# Fitting a nanobody to a helical face of a DUF1801 protein

A helix is an awkward surface to grip. Its backbone hydrogen bonds are mostly satisfied internally, and on this DUF1801 domain-containing protein from Bacteroidota, the exposed side chains mix acids and lysines with nonpolar patches. A binder must cover those patches without stranding polar groups away from water.

Target sequence: MAKKETNLTLGISEPEKVNEFMKNLKHPMKDSVEYIRSVILSTDKQIGEGIYWNAPTFYFTGKMKPFDPKEYKRYIVGFVFNKQDCIRMVFLQGASVTNRSEILEGDFKDGRKLAVFNSLEDVKAKEADLKKIIKELIKQME

Starting nanobody (VHH): QVQLQESGGGLVQAGGSLRLSCAASGSISSRAIPGWYRQAPGKQREFVAISLVTSTLYAGSVKGRFTISRDNAKNTVYLQMNSLEPEDTAVYYCNVTDSGDDYWGQGTQVTVSA

A model of the two together, with the target as the first chain:
């Protein structure tokens, strides 16, 4: 059975798709989404982006040991736009973060964590922890 | 590794214009987030303008009057300030976020007289 590989699993960035998504985004906190996107991309040159699960998703584009594509080993973090009054982000491997960041929430069996941002000010207050989490995840992938 | 040096501050009458420059000591990555912040006496530092990947974010109090720009060939970030008001009086700081690290300049004074 042939596996369908995506640019996420291949580590190929798709910034044009994210740019188009952002042009059409109708979220009240769109400015915060643009800021978070920029912060994530600025954290490491080996962060790529694309549209997965109907939202901007960020993943590692560097060299990795072979893995099963269904494990999403390159995945770093993605937006979830199910609330109009905050920005939610999912870290599929968030439970593996050892720096004990207080911005990660949730008690999920599959190891995922959430981060919730209630305003641009809240994003800025959590920015340092966000970058630390991303750097730790990338280090685990290298 | 990146050192930032601001220039272009000074005294100006209300309604006037100034252009601030921030020279970086090396190449600013295309993923870097340059920005301008300001701090008035007795107030907290606040953002003024931030150059994002595909857009620009301005504080509401300066929108339409201030413009951030960058010249990658010169490794320089600019803040064009038009229609200045006395409330714009502050020390203006250049900031660059690159590779997850924050770099700050030492600041340049802008004083707007009535």
């Amino acid at each position: 059975m042939a596996k369908k590989e995506t640019n996420l699993t291949l580590g190929i960035s798709e910034p044009e798709k994210v740019n188009e998504f952002m042009k059409n985004l109708k979220h009240p906190m769109k400015d915060s989404v643009e800021y978070i996107r920029s912060v994530i991309l600025s954290t490491d040159k080996q962060i790529g982006e694309g549209i997965y699960w109907n939202a901007p998703t960020f993943y590692f584009t560097g060299k990795m040991k072979p893995f099963d594509p269904k494990e999403y080993k390159r995945y770093i973090v993605g937006f979830v736009f199910n609330k109009q009054d905050c920005i939610r982000m999912v870290f599929l491997q968030g439970a593996s973060v050892t720096n004990r960041s207080e911005i990660l929430e949730g008690d999920f069996k599959d190891g995922r964590k959430l981060a919730v941002f209630n305003s641009l000010e809240d994003v800025k207050a959590k920015e340092a922890d966000l970058k630390k989490i991303i750097k730790e995840l990338i280090k685990q992938m290298e | 590794q990146v050192q930032l040096q601001e220039s272009g501050g000074g005294l100006v009458q209300a309604g006037g214009s100034l252009r601030l420059s921030c020279a970086a000591s090396g190449s600013i990555s295309s993923r870097a987030i340059p920005g301008w912040y300001r701090q008035a006496p007795g107030k907290q530092r606040e953002f003024v303008a931030i150059s994002l990947v595909t857009s620009t974010l301005y504080a509401g109090s300066v929108k339409g009057r201030f413009t951030i720009s960058r010249d990658n060939a010169k490794n320089t970030v600019y803040l064009q300030m038009n229609s200045l008001e006395p409330e714009d009086t502050a020390v203006y700081y250049c900031n660059v976020t690159d590779s997850g690290d924050d770099y700050w300049g030492q600041g340049t004074q802008v004083t707007v007289s009535a």

Numbering runs sequentially along each chain, rather than by an antibody scheme. All structures and binding changes here are computed, not measured. Each mutation is made in the nanobody, and each variant is compared with the baseline, the best design so far.

## 1. Gly100→Ala

Gly100, in CDR3, hydrogen-bonds backbone to backbone with target Ser42, near the end of a helix. As a result of Gly100→Ala, much predicted affinity is lost, and the baseline stays.

The variant has no reliable docked position. Glycine permits close approaches and unusual backbone angles, so even a methyl group may crowd the target or distort the loop.

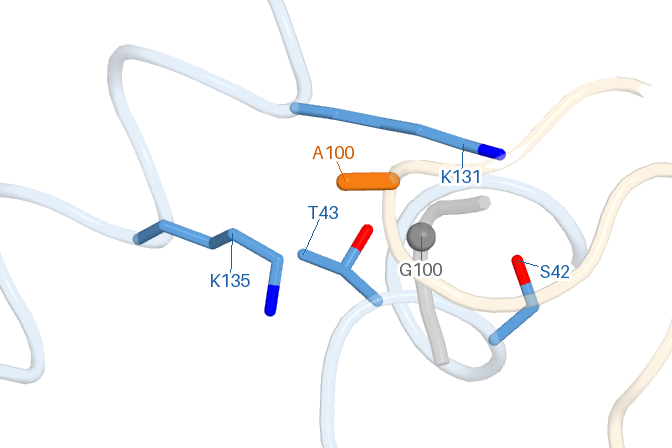
Gly100→Ala near target Ser42, Thr43, Lys131 and Lys135, with the old side chain gray, the new one orange and target residues blue. These views use one predicted model apiece and draw its polar contacts as dashes; the text goes by what most predictions agree on, which may be fewer bonds.

## 2. Ile50→Phe/Asp101→Tyr

Ile50, in CDR2, rests against target Tyr35, while Asp101, in CDR3, forms a salt bridge with target Lys135. With these mutations, the modelled complex seems more tightly bound, and both enter the baseline.

Phe50 keeps the Tyr35 contact, whereas Tyr101 only grazes Lys135. An aromatic ring may cover the tyrosine better, and exposed salt bridges often contribute little, but neither mutation can take sole credit.

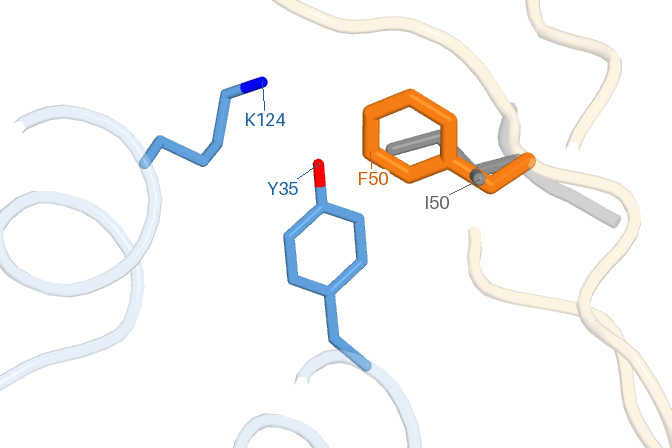
Ile50→Phe beside target Tyr35 and Lys124.

## 3. Arg31→Phe/Phe50→Ile

Arg31, in CDR1, hydrogen-bonds to the backbone of target Leu41, Asp44 and Ile47 and lies along Leu41 and Lys45. Binder Phe50 contacts target Tyr35. Versus the baseline, this variant is predicted to be much the weaker binder and is dropped.

No convincing complex emerges. The starting design docks with Ile50, so suspicion falls on Phe31, whose ring cannot donate hydrogen bonds to backbone carbonyls.

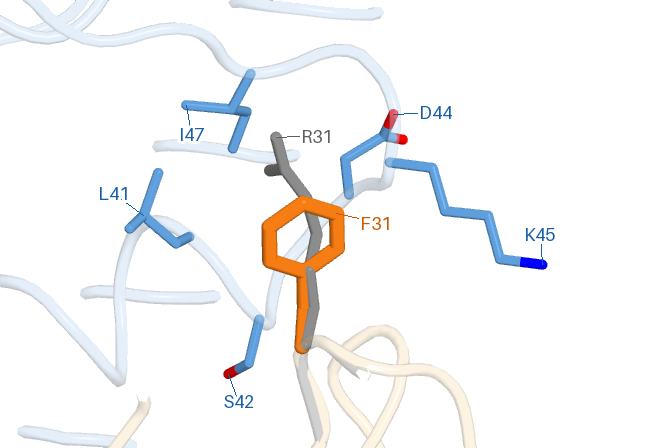
Arg31→Phe among target Leu41, Ser42, Asp44, Lys45 and Ile47.

## 4. Phe50→Leu/Gly100→Ser

Phe50 lies against target Tyr35, and Gly100 pairs with the backbone of target Ser42. This variant's predicted affinity sinks far below the baseline, which stands.

Leu50 still meets Tyr35, but Ser100 loses the backbone bond and merely brushes target Lys135. Binder Ser99 gains contact with target Thr43, while binder Asp102 loses its salt bridge to target Lys131. This suggests that a side chain at 100 displaces CDR3, although Leu50 may also cost something.

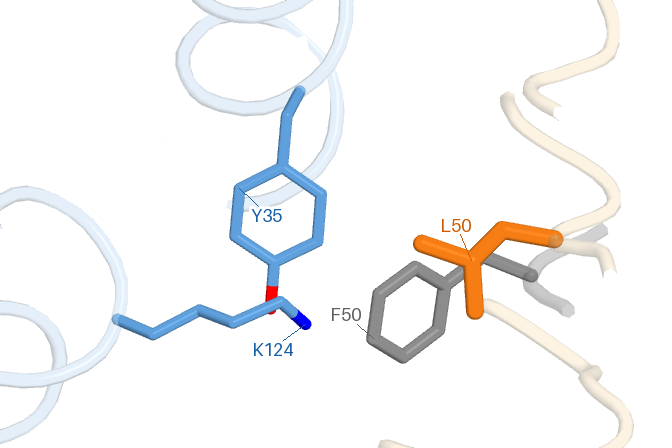
Phe50→Leu beside target Tyr35 and Lys124.

## 5. Thr97→Lys

Thr97, in CDR3, scarcely reaches target Ser42 and Lys131. Thr97→Lys is expected to strengthen the complex, and it joins the baseline.

Lys97 lies against target Tyr35 and forms a salt bridge with target Glu127. Lysine plausibly suits both neighbors, offering a hydrocarbon stem to the ring and a positive tip to an acid that also sits near binder Asp102. The gain comes despite a lost hydrogen bond between framework Tyr37 and target Lys124.

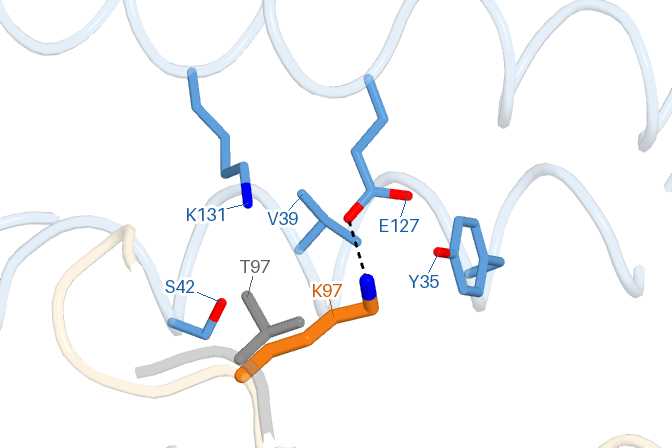
Thr97→Lys with target Tyr35, Val39, Ser42, Glu127 and Lys131.

## 6. Arg31→Glu/Gly100→Val

Arg31 bonds to the target backbone at Leu41, Asp44 and Ile47, and Gly100 now pairs with both Ser42 and Thr43 of the target. The change seems to hurt predicted binding badly and is not kept.

The nanobody cannot be placed with confidence. Glutamate would bring negative charge toward carbonyl oxygens, and branched valine could crowd the helix end. Either might be enough.

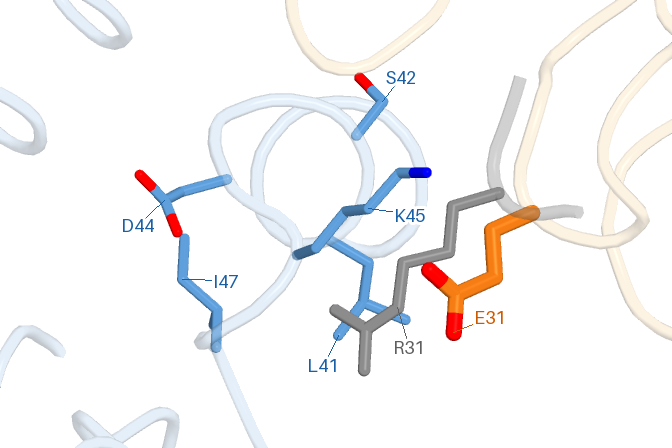
Arg31→Glu among target Leu41, Ser42, Asp44, Lys45 and Ile47.

## 7. Arg31→Asn/Phe50→Asp

Arg31 reaches the target backbone around Leu41 to Ile47, while Phe50 covers target Tyr35. As a result of these mutations, predicted affinity falls sharply, leaving the baseline in place.

The binding arrangement is uncertain. Asparagine can donate hydrogen bonds but lacks arginine's reach and charge, and aspartate would put a poorly solvated charge against an aromatic ring. Their effects cannot be separated.

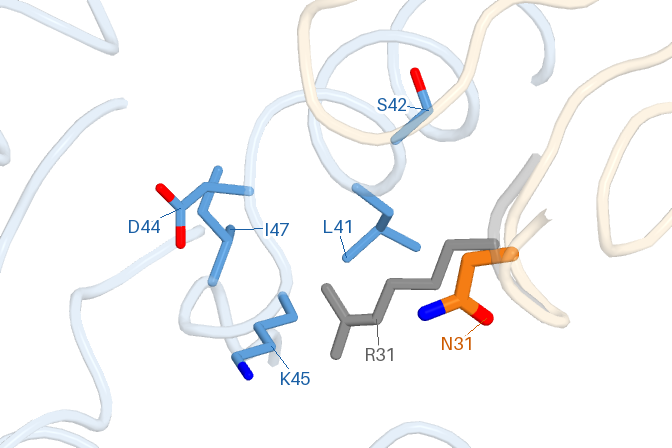
Arg31→Asn, laid onto the earlier design's pose, with target Leu41, Ser42, Asp44, Lys45 and Ile47.

## 8. Ser55→Pro/Gly100→Asn

Ser55, in CDR2, makes only glancing contact with target Glu34, and Gly100 bonds to the backbone of target Ser42 and Thr43. With this pair, the modelled complex seems far more loosely bound, so neither is retained.

There is no dependable pose to inspect. Asparagine tolerates some of glycine's backbone angles but still needs room. Proline may additionally strain CDR2.

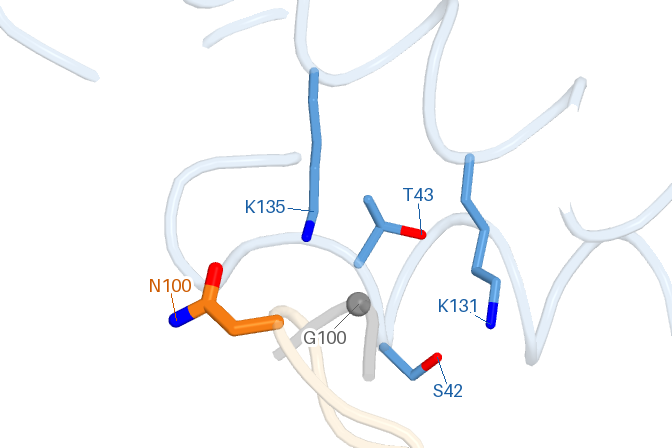
Gly100→Asn, laid onto the earlier design's pose, with target Ser42, Thr43, Lys131 and Lys135.

## 9. Ser99→Leu

Ser99, in CDR3, makes a backbone-to-backbone hydrogen bond with target Ser42. Versus the baseline, Ser99→Leu is predicted to be about an equally good binder, and Ser99 stays.

Leu99 preserves that bond and leans on target Asp44 and Lys45, while binder Arg31 gains a bond to the Lys45 backbone. The added contacts bring no clear benefit, perhaps because leucine gains little from exposed, charged neighbors.

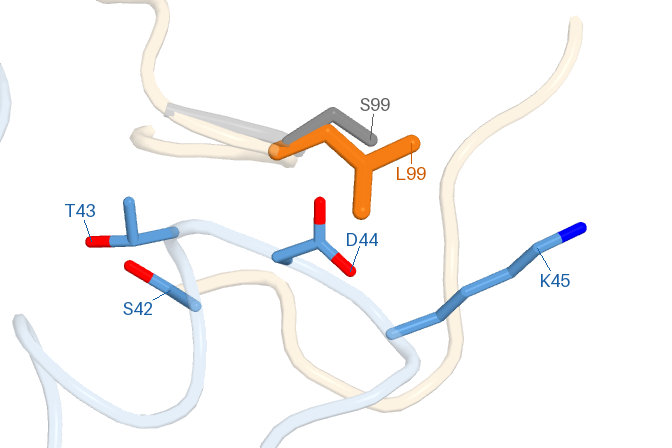
Ser99→Leu with target Ser42, Thr43, Asp44 and Lys45.

## 10. Leu52→Phe/Gly100→Asn

Leu52, in CDR2, nestles against target Glu34, Tyr35 and Ser38, while Gly100 pairs with target Ser42 and Thr43. The variant's computed affinity drops far below the baseline, and it is discarded.

No trustworthy pose results. Phenylalanine could be too large here, but Asn100 also appears in variant 8, so this says little about position 52.

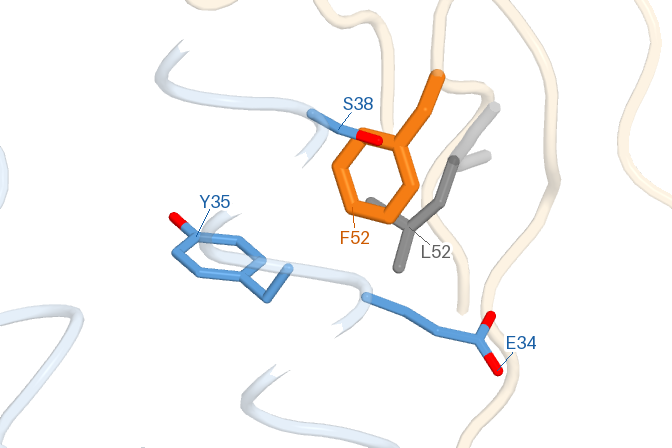
Leu52→Phe against target Glu34, Tyr35 and Ser38.

## 11. Arg31→Leu/Asp102→Pro

Arg31 bonds to the backbone of target Leu41, Asp44 and Ile47. Asp102, in CDR3, forms a salt bridge with target Lys131 but sits near the like charge of target Glu127. The pair is expected to weaken the complex greatly and is set aside.

Leu31 just skims target Ser38, Leu41 and Ser42, and Pro102 makes no lasting contact. A new hydrogen bond from binder Thr54 to target Arg37 apparently cannot replace the lost polar interactions.

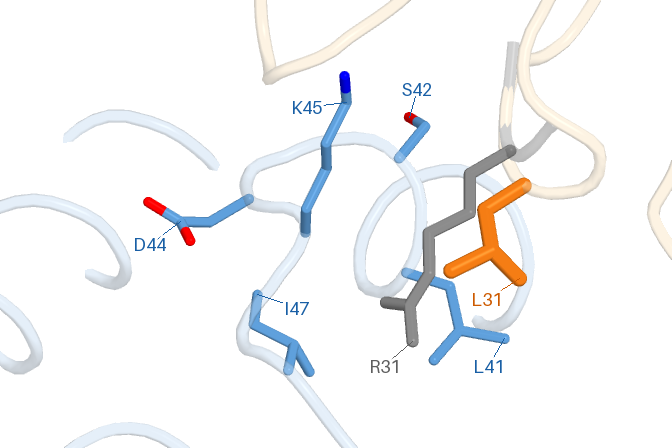
Arg31→Leu among target Leu41, Ser42, Asp44, Lys45 and Ile47.

## 12. Ile33→His/Lys97→Tyr

Ile33, in CDR1, touches target Ser38, Val39 and Ser42, while Lys97 spans target Tyr35 and Glu127. The change seems to hurt predicted affinity severely, and the baseline holds.

His33 meets Tyr35 and Val39, and Tyr97 touches Glu127 without a salt bridge. The nanobody shifts: its Arg31 gains contact with target Ser42 but loses its packing against Leu41 and its bonds to Asp44 and Ile47. The new rings may be too bulky for the original fit.

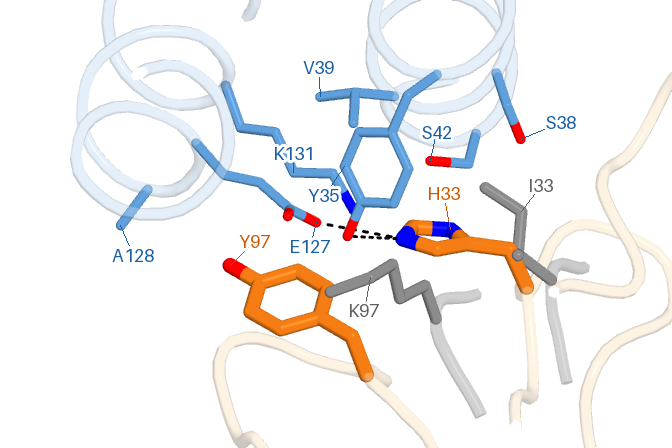
Ile33→His/Lys97→Tyr with target Tyr35, Ser38, Val39, Ser42, Glu127, Ala128 and Lys131.

## 13. Ile33→Val/Ser99→Asn

Ile33 sits against target Ser38, Val39 and Ser42, and Ser99 pairs with the Ser42 backbone. As a result of these mutations, predicted affinity is gained, and both are carried forward.

Val33 keeps only the Ser38 contact. Asn99 retains the Ser42 bond, and its backbone also bonds to target Lys135, as Ser99's does in the starting design. A smaller residue at 33 may let the loops settle better, but the contacts do not reveal which mutation helps.

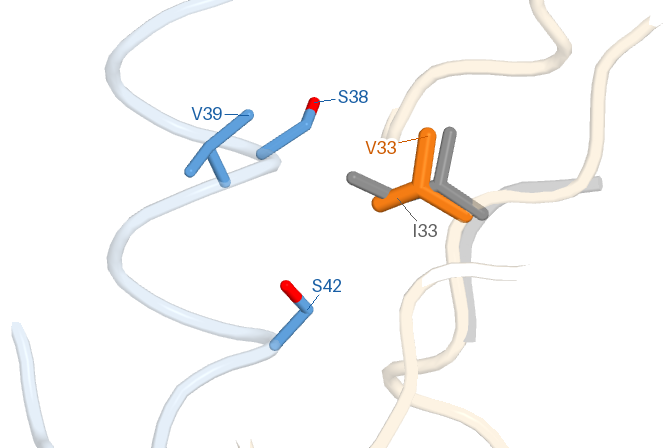
Ile33→Val beside target Ser38, Val39 and Ser42.

## 14. Leu52→Val

Leu52 contacts target Glu34, Tyr35 and Ser38. With Leu52→Val, the modelled complex seems more loosely bound, so leucine stays.

Val52 touches the same residues, yet binder Leu57 loses contact with target Leu120, and binder Asn99 loses its bond to target Lys135. The shorter side chain may subtly change how the whole nanobody sits.

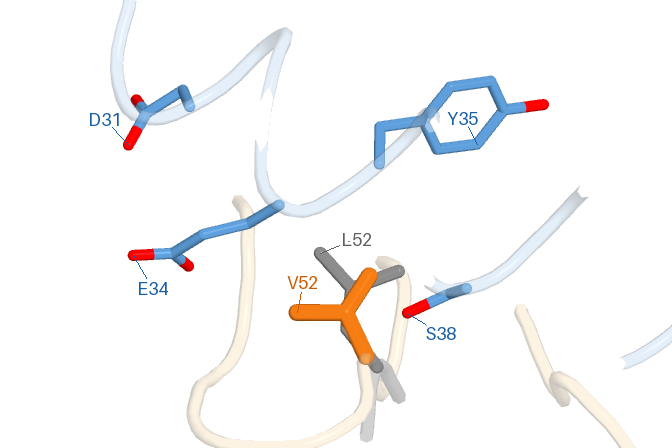
Leu52→Val with target Asp31, Glu34, Tyr35 and Ser38.

## 15. Val33→Ala/Gly100→Arg

Val33 rests on target Ser38, and Gly100 bonds to the backbone of target Ser42 and Thr43. Versus the baseline, this variant is predicted to be a far weaker binder and is not adopted.

Its placement is unreliable. Alanine may leave a gap, while arginine brings bulk and positive charge near the target's lysines. Bulk at 100 would fit every earlier substitution there.

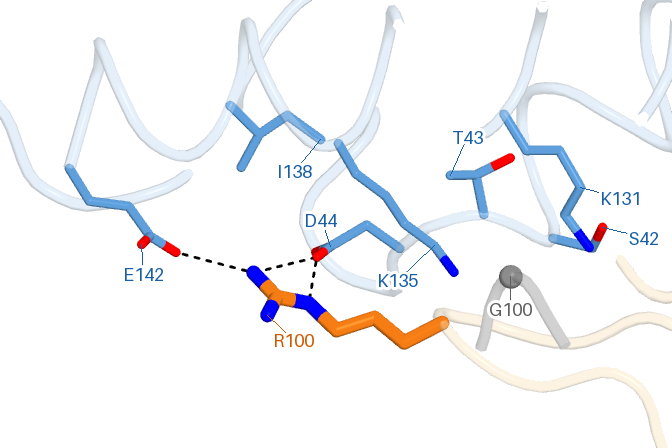
Gly100→Arg with target Ser42, Thr43, Asp44, Lys131, Lys135, Ile138 and Glu142.

## What this target wants from a binder

The best design is variant 13, carrying Ile33→Val/Ile50→Phe/Thr97→Lys/Ser99→Asn/Asp101→Tyr. It has a confidently modelled interface and is predicted to bind far better than the start.

Final sequence: QVQLQESGGGLVQAGGSLRLSCAASGSISSRAVPGWYRQAPGKQREFVAFSLVTSTLYAGSVKGRFTISRDNAKNTVYLQMNSLEPEDTAVYYCNVKDNGYDYWGQGTQVTVSA

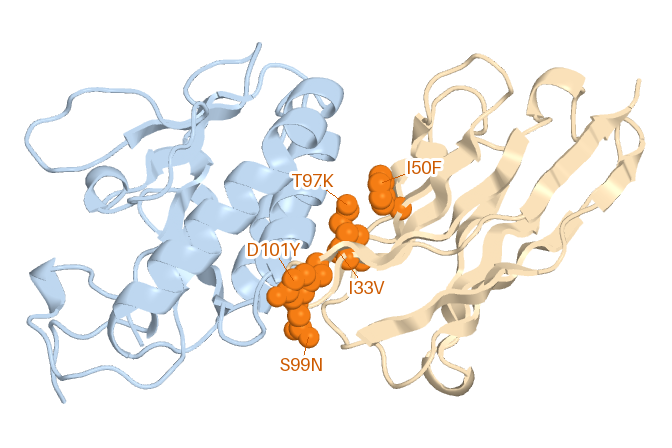
The final complex, with the target pale blue, the binder pale orange and side chains that differ from the start as orange spheres.

The predictions favor engaging the target backbone where its helix ends. Binder Arg31 supplies a long, positive donor for target Leu41, Lys45 and Ile47, although it is never mutated alone. Gly100 lets CDR3 pair with target Ser42 and Thr43, and even alanine is strongly disfavored there. Position 99 bonds through its backbone and accepts varied side chains.

Along the helix, the predictions favor binder Phe50 and Leu52 around target Tyr35, with a modest nonpolar residue such as Val33 at target Ser38. Binder Phe47 and Leu57, both untested, cover target Leu120. Lys97 gives the only improvement traceable to a single mutation, joining target Tyr35 to Glu127. Binder Asp102 pairs with target Lys131, whereas the salt bridge from position 101 appears dispensable.

The predictions argue against any side chain at 100, replacing Arg31, shortening Leu52, or placing rings at 33 and 97 together.